# Interface Substitutions in a Nanobody Against a Putative Methyltransferase

The target is a putative methyltransferase from Methanosarcinales.

Target sequence: MDIEEVVRIHAKPSGEEGKKVGLEMNEHHFDLWKWGVGHISIEPASWILDVGCGGGRAVSILADLVEAGKVYGIDHSPEMVGLATELNRDAVVSEHVTIIHSSVSELPFPDGMFDIVTAFETCYFWPDIVEDLKEVRRVLKDGGMLLLVNEMYEHASFEDRNTPYSKVDGMNIFSPQDYRDMLESAGFSSVDIDEAPENNWITVIAVK

Starting nanobody, numbered sequentially rather than by an antibody scheme: EVQLVESGGGLVQAGGSLRLSCVASGITIEDYQVAWYRQPPGNERDWVATIHKEIILYADSVKGRFTVSRDNAKNTLYLQMNSLEPEDTATYYCWDQKNKIWGQGTLVTVSS

Modelled complex:
Amino acid sequence: MDIEEVVRIHAKPSGEEGKKVGLEMNEHHFDLWKWGVGHISIEPASWILDVGCGGGRAVSILADLVEAGKVYGIDHSPEMVGLATELNRDAVVSEHVTIIHSSVSELPFPDGMFDIVTAFETCYFWPDIVEDLKEVRRVLKDGGMLLLVNEMYEHASFEDRNTPYSKVDGMNIFSPQDYRDMLESAGFSSVDIDEAPENNWITVIAVK
Amino acid sequence: EVQLVESGGGLVQAGGSLRLSCVASGITIEDYQVAWYRQPPGNERDWVATIHKEIILYADSVKGRFTVSRDNAKNTLYLQMNSLEPEDTATYYCWDQKNKIWGQGTLVTVSS
Repeated sequence: MDIEEVVRIHAKPSGEEGKKVGLEMNEHHFDLWKWGVGHISIEPASWILDVGCGGGRAVSILADLVEAGKVYGIDHSPEMVGLATELNRDAVVSEHVTIIHSSVSELPFPDGMFDIVTAFETCYFWPDIVEDLKEVRRVLKDGGMLLLVNEMYEHASFEDRNTPYSKVDGMNIFSPQDYRDMLESAGFSSVDIDEAPENNWITVIAVK
Repeated sequence: EVQLVESGGGLVQAGGSLRLSCVASGITIEDYQVAWYRQPPGNERDWVATIHKEIILYADSVKGRFTVSRDNAKNTLYLQMNSLEPEDTATYYCWDQKNKIWGQGTLVTVSS
């Protein structure tokens, strides 16, 4: 499978092949999710939105952490929404978890609904990153946090690995400075960045 | 010019029902994210419900008692409120998320 096909499948998995890739990506990214979430303190009563929730593994983990709160997941892929709903069936029936087929560009939530918004491996594909970050900021409570966690960012040591991905239409790989600039432009009050350069991992924490 | 006009508020006894209307002009209500908010006396506005395309979401405090619907031919959003409690007393507002437009509100008073 060539690089353009791999990226396309990961951007919006569909069909039987897309469902298989979605499940495998959940398992592959478990260490990344643990690393990213470890940067923040999550209160058990928190309300959390996971943007680009994929097959729902991160939603499942977050739902266990916020026993007195709620977790919402959105994905623009109907196949991923189906997988996430199935993985989280009991929590969905109890309304502890809600999975919605939606886009980050037009979130169906009121202002100030969430304590935390997470995005694991998805902001590469957001159609208009600064406007989309403004939409995320809108649904966050004052003092709420955005957590962005990615296994690729612009770094000289990974230029050869990253260059093919940067050529795919609709995919953007950002530098740490790009994140600061974009989040400041979107109106976030602070930005904290942790890099694991040996892995090309980046965690970005922004406060409303 | 976008306008939202709420109506249907009034005095009702606890356990009763009311149906609120929000008539929109300047937008096609079917295509827009539109919401109901309420402002209890002396308090801030609270979100009640949102409708956006096929997605309908409710605040926990009203789930199972309130229902949002729309009539696209009349360009009107409705809020059916059942099993009303004194805590539902508020001015109810319609909200257009995209254009950032509020209606003038309609008062609902629930007596015990």

All structures and binding changes described here are computed predictions, not measurements.

## CDR2 and the target loop around P108

The first variant changes the binder's I to T at position 55 and L to F at position 57. Predicted affinity after these substitutions stands far below that of the starting design, which remains the baseline. Originally, I55 rests against target I100 and P108, and L57 against I100 and F109; the variant has no reliable placement. A smaller, polar threonine may cover this nonpolar surface poorly, although its effect cannot be separated from that of the phenylalanine.

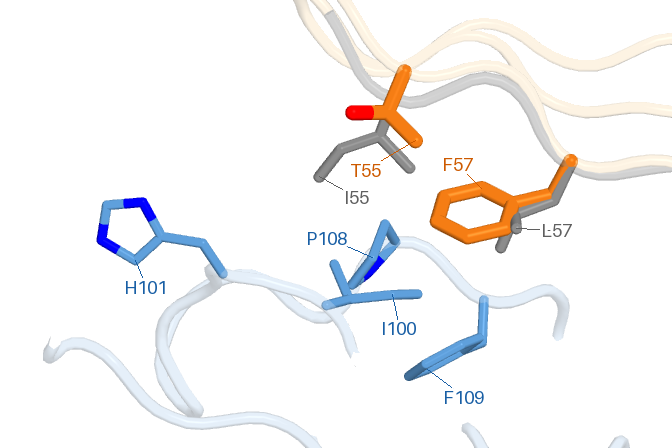
Positions 55 (I to T) and 57 (L to F) are laid onto the earlier pose, with old side chains gray, new ones orange, and target I100, P108 and F109 blue. Dashes in these pictures mark polar contacts in a single prediction; the description keeps to bonds found in a majority of the models.

The next variant combines T to V at position 50, L to W at position 57 and Q to N at position 97. In predicted binding it is superior, and it becomes the baseline. The pose shifts: where T50 only grazes target P108, V50 sits against P110. W57 spreads over target Y72, F109, P110 and M113 and hydrogen bonds to the P108 backbone, which leucine's side chain cannot do. Position 97 exchanges a hydrogen bond with target R138 for one with E135.

Elsewhere, binder Q33 moves from target P108 to E106, binder Y37 gains a hydrogen bond to D111, and binder D60 loses its salt bridge to K70. Broader nonpolar coverage plausibly helps, but the credit belongs to all three substitutions jointly.

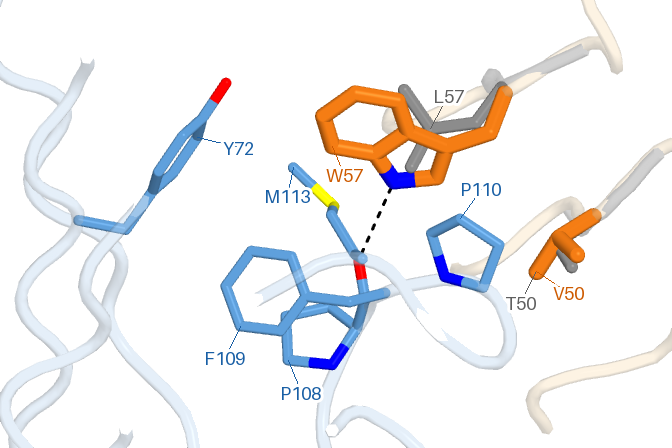
L to W at position 57 and T to V at position 50 appear near target Y72, F109, P110 and M113, with the old binder laid onto the new pose.

Changing H to F at position 52 and E to D at position 54 leaves predicted affinity about the same, and the baseline is kept. Either ring at 52 lies against target E106 and P108, and neither acid at 54 makes a lasting contact, consistent with the unchanged result.

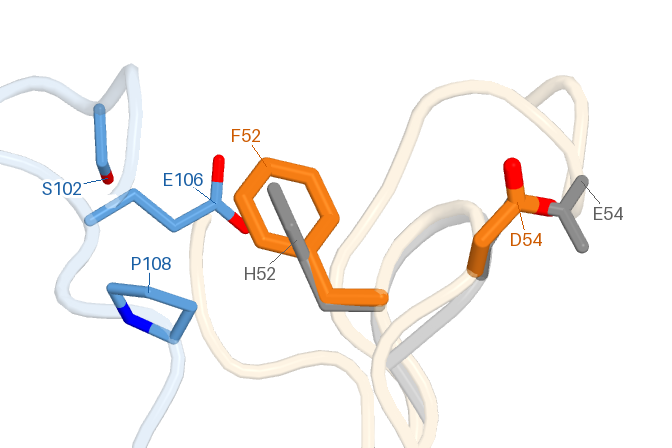
H to F at position 52 and E to D at position 54 are shown with target E106 and P108.

After W to F at position 57, N to Q at position 97 and K to W at position 100, modelled affinity falls far below the baseline. No dependable pose emerges. The substitutions remove the indole spanning the target loop and alter both binder residues that engage target E135: N97 through a hydrogen bond and K100 through a salt bridge. Any of these could account for the loss.

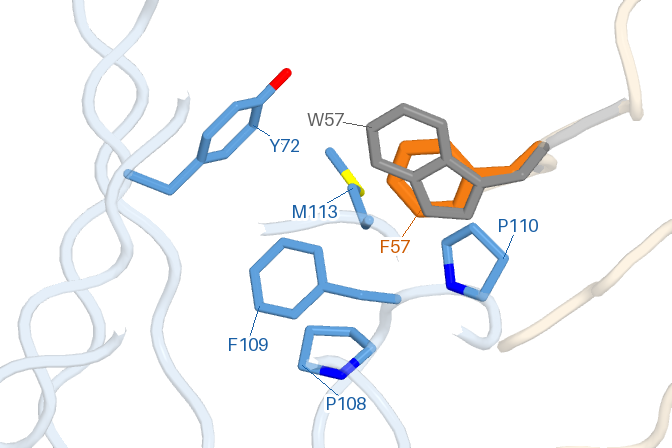
W to F at position 57 is laid onto the earlier pose beside target Y72, F109, P110 and M113.

Pairing H to F at position 52 with I to H at position 55 is predicted to make a superior binder, and both are carried forward. F52 now touches target I100 and P108, where H52 touches E106 and P108. H55 keeps isoleucine's contact with I100 but gives up P108. Binder K53 gains a hydrogen bond to the target H101 backbone. Binder Q33 and W57 both settle against P108, the former losing hydrogen bonds to target E106 and L107, the latter its contact with Y72.

A phenyl ring suits the nonpolar I100 and P108. Since F52 brings no gain alongside D54, however, the benefit probably depends on H55 or on the pairing.

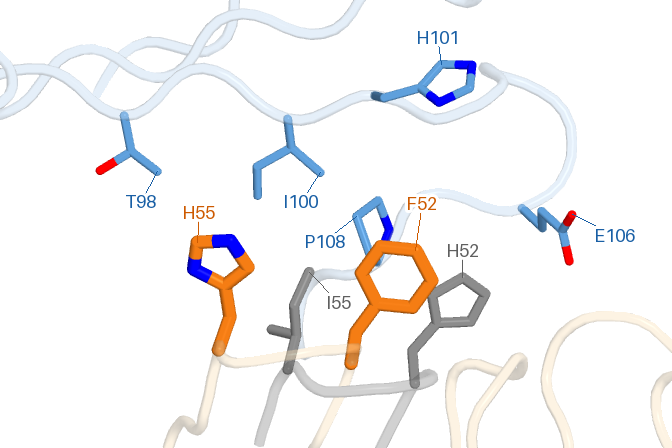
H to F at position 52 and I to H at position 55 are shown with target I100, H101, E106 and P108.

Substituting V to M at position 50 and F to L at position 52 severely compromises predicted affinity. In the baseline, V50 meets target P110 and F52 spans I100 and P108; the variant cannot be placed with confidence. Methionine may be too long for the space, or leucine may cover less than the ring.

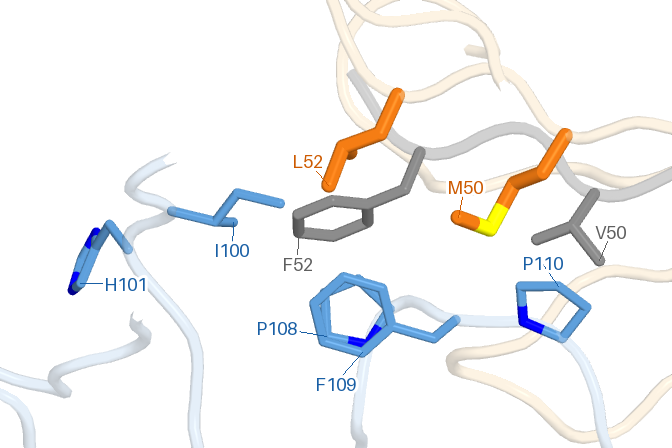
V to M at position 50 and F to L at position 52 appear with target I100, P108 and P110.

Expected affinity after V to I at position 50 and K to R at position 98 stands far below the baseline. Both substitutions are conservative, yet the binding geometry becomes uncertain. V50 against target P110, or K98 against target E106, may have little room for a bulkier replacement.

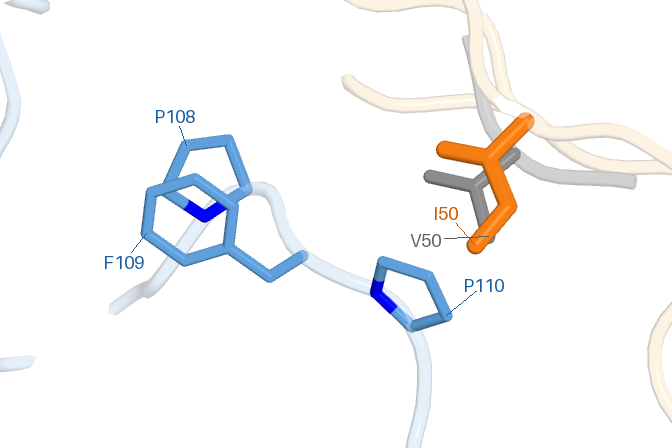
V to I at position 50 is shown beside target P108, F109 and P110.

In modelled binding, F to S at position 52 with W to M at position 57 makes the nanobody far inferior to the baseline. The two rings together cover target I100, P108, F109, P110 and M113, and no convincing complex is found without them. Serine and a flexible methionine presumably offer too little nonpolar surface.

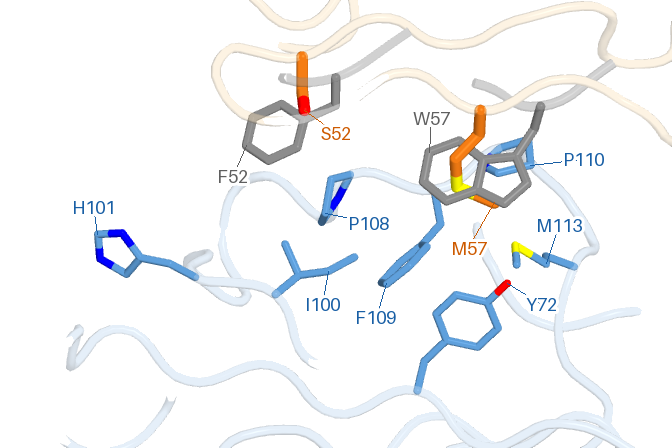
F to S at position 52 and W to M at position 57 appear with target I100, P108, F109, P110 and M113.

## The polar contacts with target H101, E106 and E135

Changing K to E at position 53 and K to N at position 98 lowers predicted affinity, so the baseline stays. E53 loses lysine's hydrogen bond to the target H101 backbone and finds no steady partner. N98 still touches target E106 and adds a hydrogen bond to it. That bond may be too little to offset the lost backbone contact or the binder's more negative charge near an acidic surface.

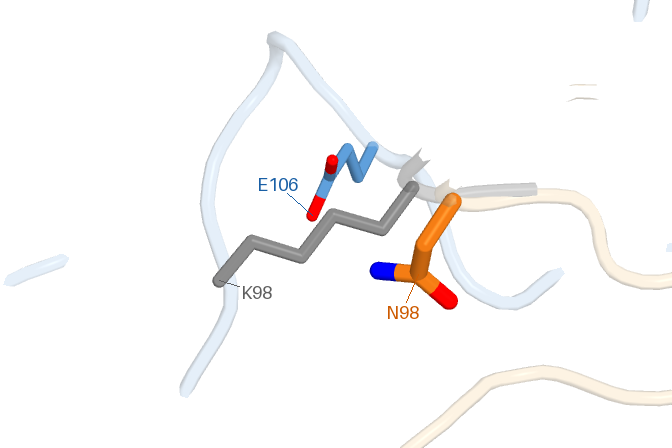
K to N at position 98 is shown with target E106.

Computed affinity after K to Y at position 98 alone stands far below the baseline. Lysine lies along target E106, whereas the tyrosine variant has no trustworthy pose. A flexible, positive side chain probably suits this glutamate better than a bulky neutral ring.

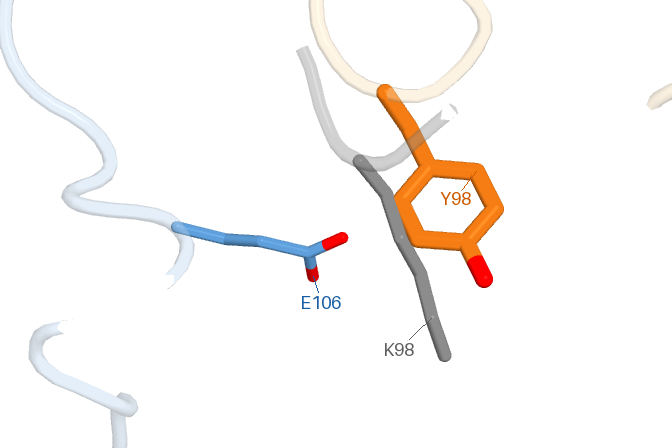
K to Y at position 98 is drawn beside target E106.

Together, Q to D at position 33, N to D at position 97 and K to R at position 98 make a far poorer predicted binder. In the baseline, these positions respectively touch target P108, hydrogen bond to the L107 backbone and lie against E106; their new contacts cannot be assigned. Two added carboxylates near target E106 and E135 may be repelled, though R98 also features in an earlier large loss.

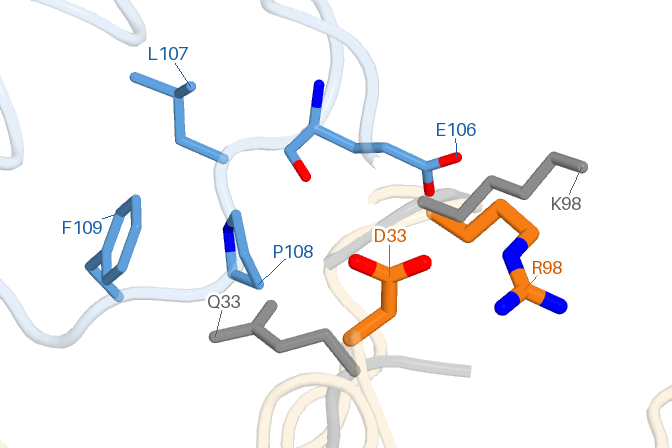
Q to D at position 33 and K to R at position 98 are laid onto the earlier pose near target E106, L107 and P108.

Substituting K to Y at position 53 and H to S at position 55 sharply reduces expected affinity. The residues replaced supply the hydrogen bond to the target H101 backbone and part of the cover over I100, and the variant finds no well-defined position. Serine may be too short to reach I100, or tyrosine unable to reproduce lysine's bond.

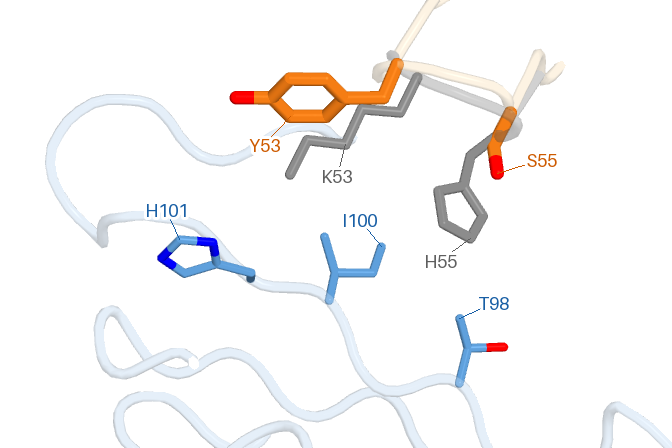
K to Y at position 53 and H to S at position 55 are laid onto the earlier pose near target I100 and H101.

With only K to E at position 100, predicted affinity drops far below the baseline. Binder K100 forms a salt bridge with target E135, and no reliable complex survives the charge reversal. The likely cause is that an attraction becomes a repulsion between two acids.

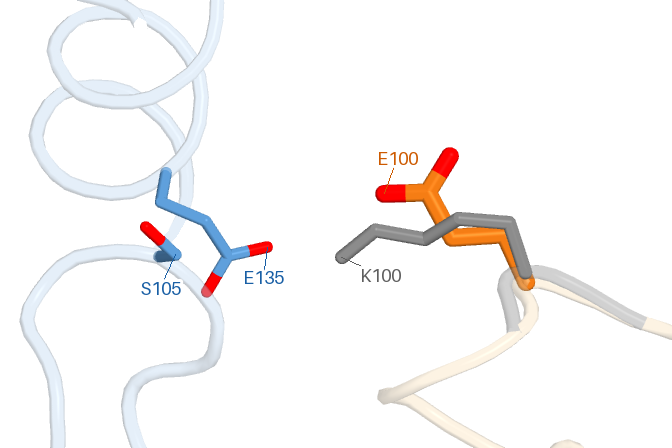
K to E at position 100 is laid onto the earlier pose beside target S105 and E135.

## CDR1 and CDR2 over the nonpolar patch

A variant with F to L at position 52, H to F at position 55 and W to F at position 57 is predicted to bind far less well than the baseline. All three original residues touch target I100, and W57 extends across P108, F109, P110 and M113. The replacements are hydrophobic but yield no credible pose, suggesting that shape matters as well as nonpolar character.

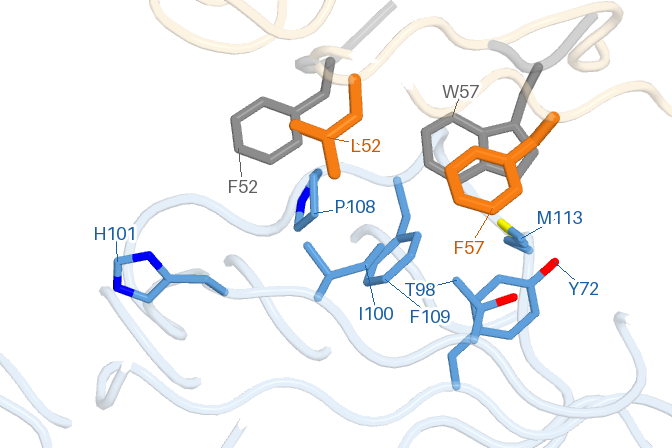
W to F at position 57 and F to L at position 52 appear with target I100, P108, F109 and M113.

Changing E to R at position 30 and W to L at position 57 greatly weakens modelled affinity. Neither residue at 30 holds a target contact, while L57 retains only F109 from tryptophan's broad footprint. Binder F52 leaves target I100, and binder K53 loses its bond to H101. Binder Q33 gains hydrogen bonds to the target backbone at L107 and F109, and binder Y37 switches to the backbone of D111. Lost tryptophan packing is the likelier explanation, though it is not isolated.

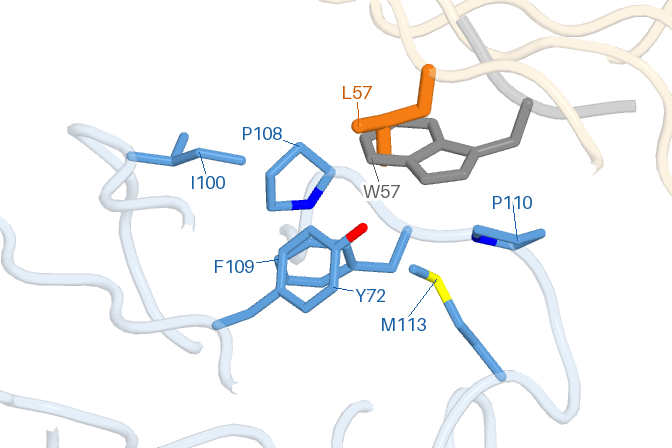
W to L at position 57 is shown with target I100, P108, F109, P110 and M113.

Predicted affinity after Q to D at position 33 and K to H at position 100 stands far below the baseline. The nanobody adopts a different pose: position 33 leaves target P108 for an unfavorable approach to the like-charged E151, and position 100 trades its salt bridge with target E135 for contact with R161. An added acid and a lost positive charge could each destabilize the earlier arrangement.

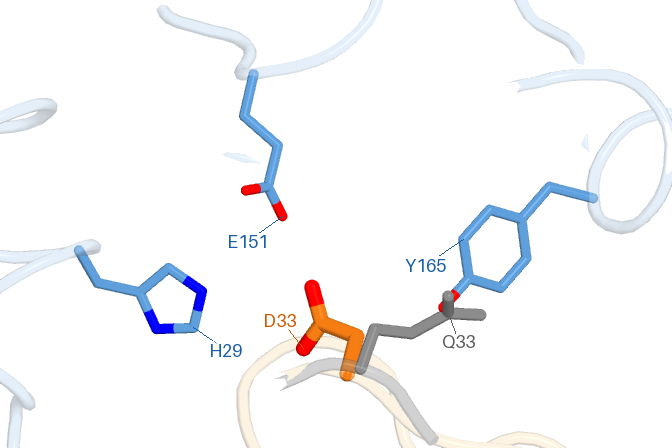
Q to D at position 33 appears near target H29, E151 and Y165, with the old binder laid onto the new pose.

In terms of predicted binding, Q to S at position 33 makes the nanobody superior to the baseline, and the substitution is kept. Serine preserves glutamine's contact with target P108 and adds a hydrogen bond to its backbone. Binder K98 gains a salt bridge with target E106, while W57 no longer touches P108. The short side chain apparently places its hydroxyl at a suitable distance from the loop without adding charge.

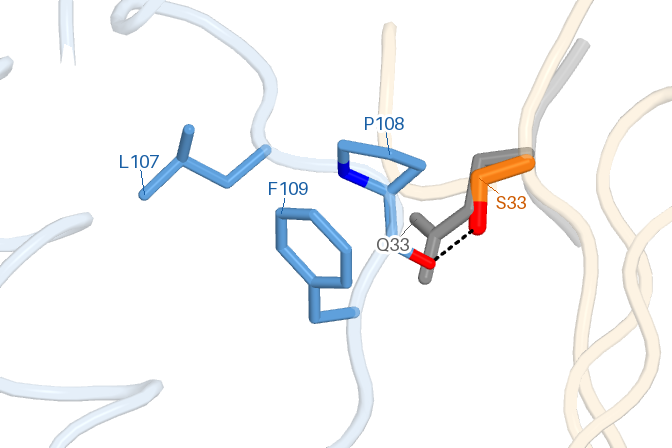
Q to S at position 33 is shown with target L107, P108 and F109.

## The assembled interface

This last variant is the best overall, with predicted binding far better than that of the starting design. It carries S33, V50, F52, H55, W57 and N97.

Final sequence: EVQLVESGGGLVQAGGSLRLSCVASGITIEDYSVAWYRQPPGNERDWVAVIFKEHIWYADSVKGRFTVSRDNAKNTLYLQMNSLEPEDTATYYCWDNKNKIWGQGTLVTVSS

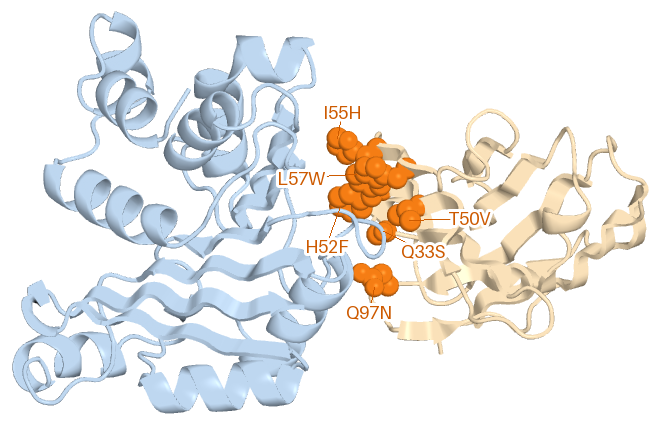
The final complex shows the target in pale blue and the binder in pale orange, with side chains that differ from the start as orange spheres.

The predictions favor a binder that covers the target's nonpolar patch at I100, P108, F109, P110 and M113 with well-fitted rings: tryptophan at 57, and phenylalanine at 52 paired with histidine at 55. A compact valine at 50 and framework W47 meet target P110, while binder Y37 and W47 hydrogen bond to D111.

Around this core, they favor short, neutral hydrogen-bonding residues: serine at 33 for the target P108 backbone, and asparagine at 97 for the L107 backbone and E135. Lysines at binder positions 53, 98 and 100 engage the target's H101 backbone, E106 and E135, respectively.

Single substitutions argue most directly against an acid at 100 and tyrosine at 98. Combined substitutions also suggest avoiding smaller residues at 52 and 57, larger ones at 50, arginine at 98, and new acids at 33, 53 or 97.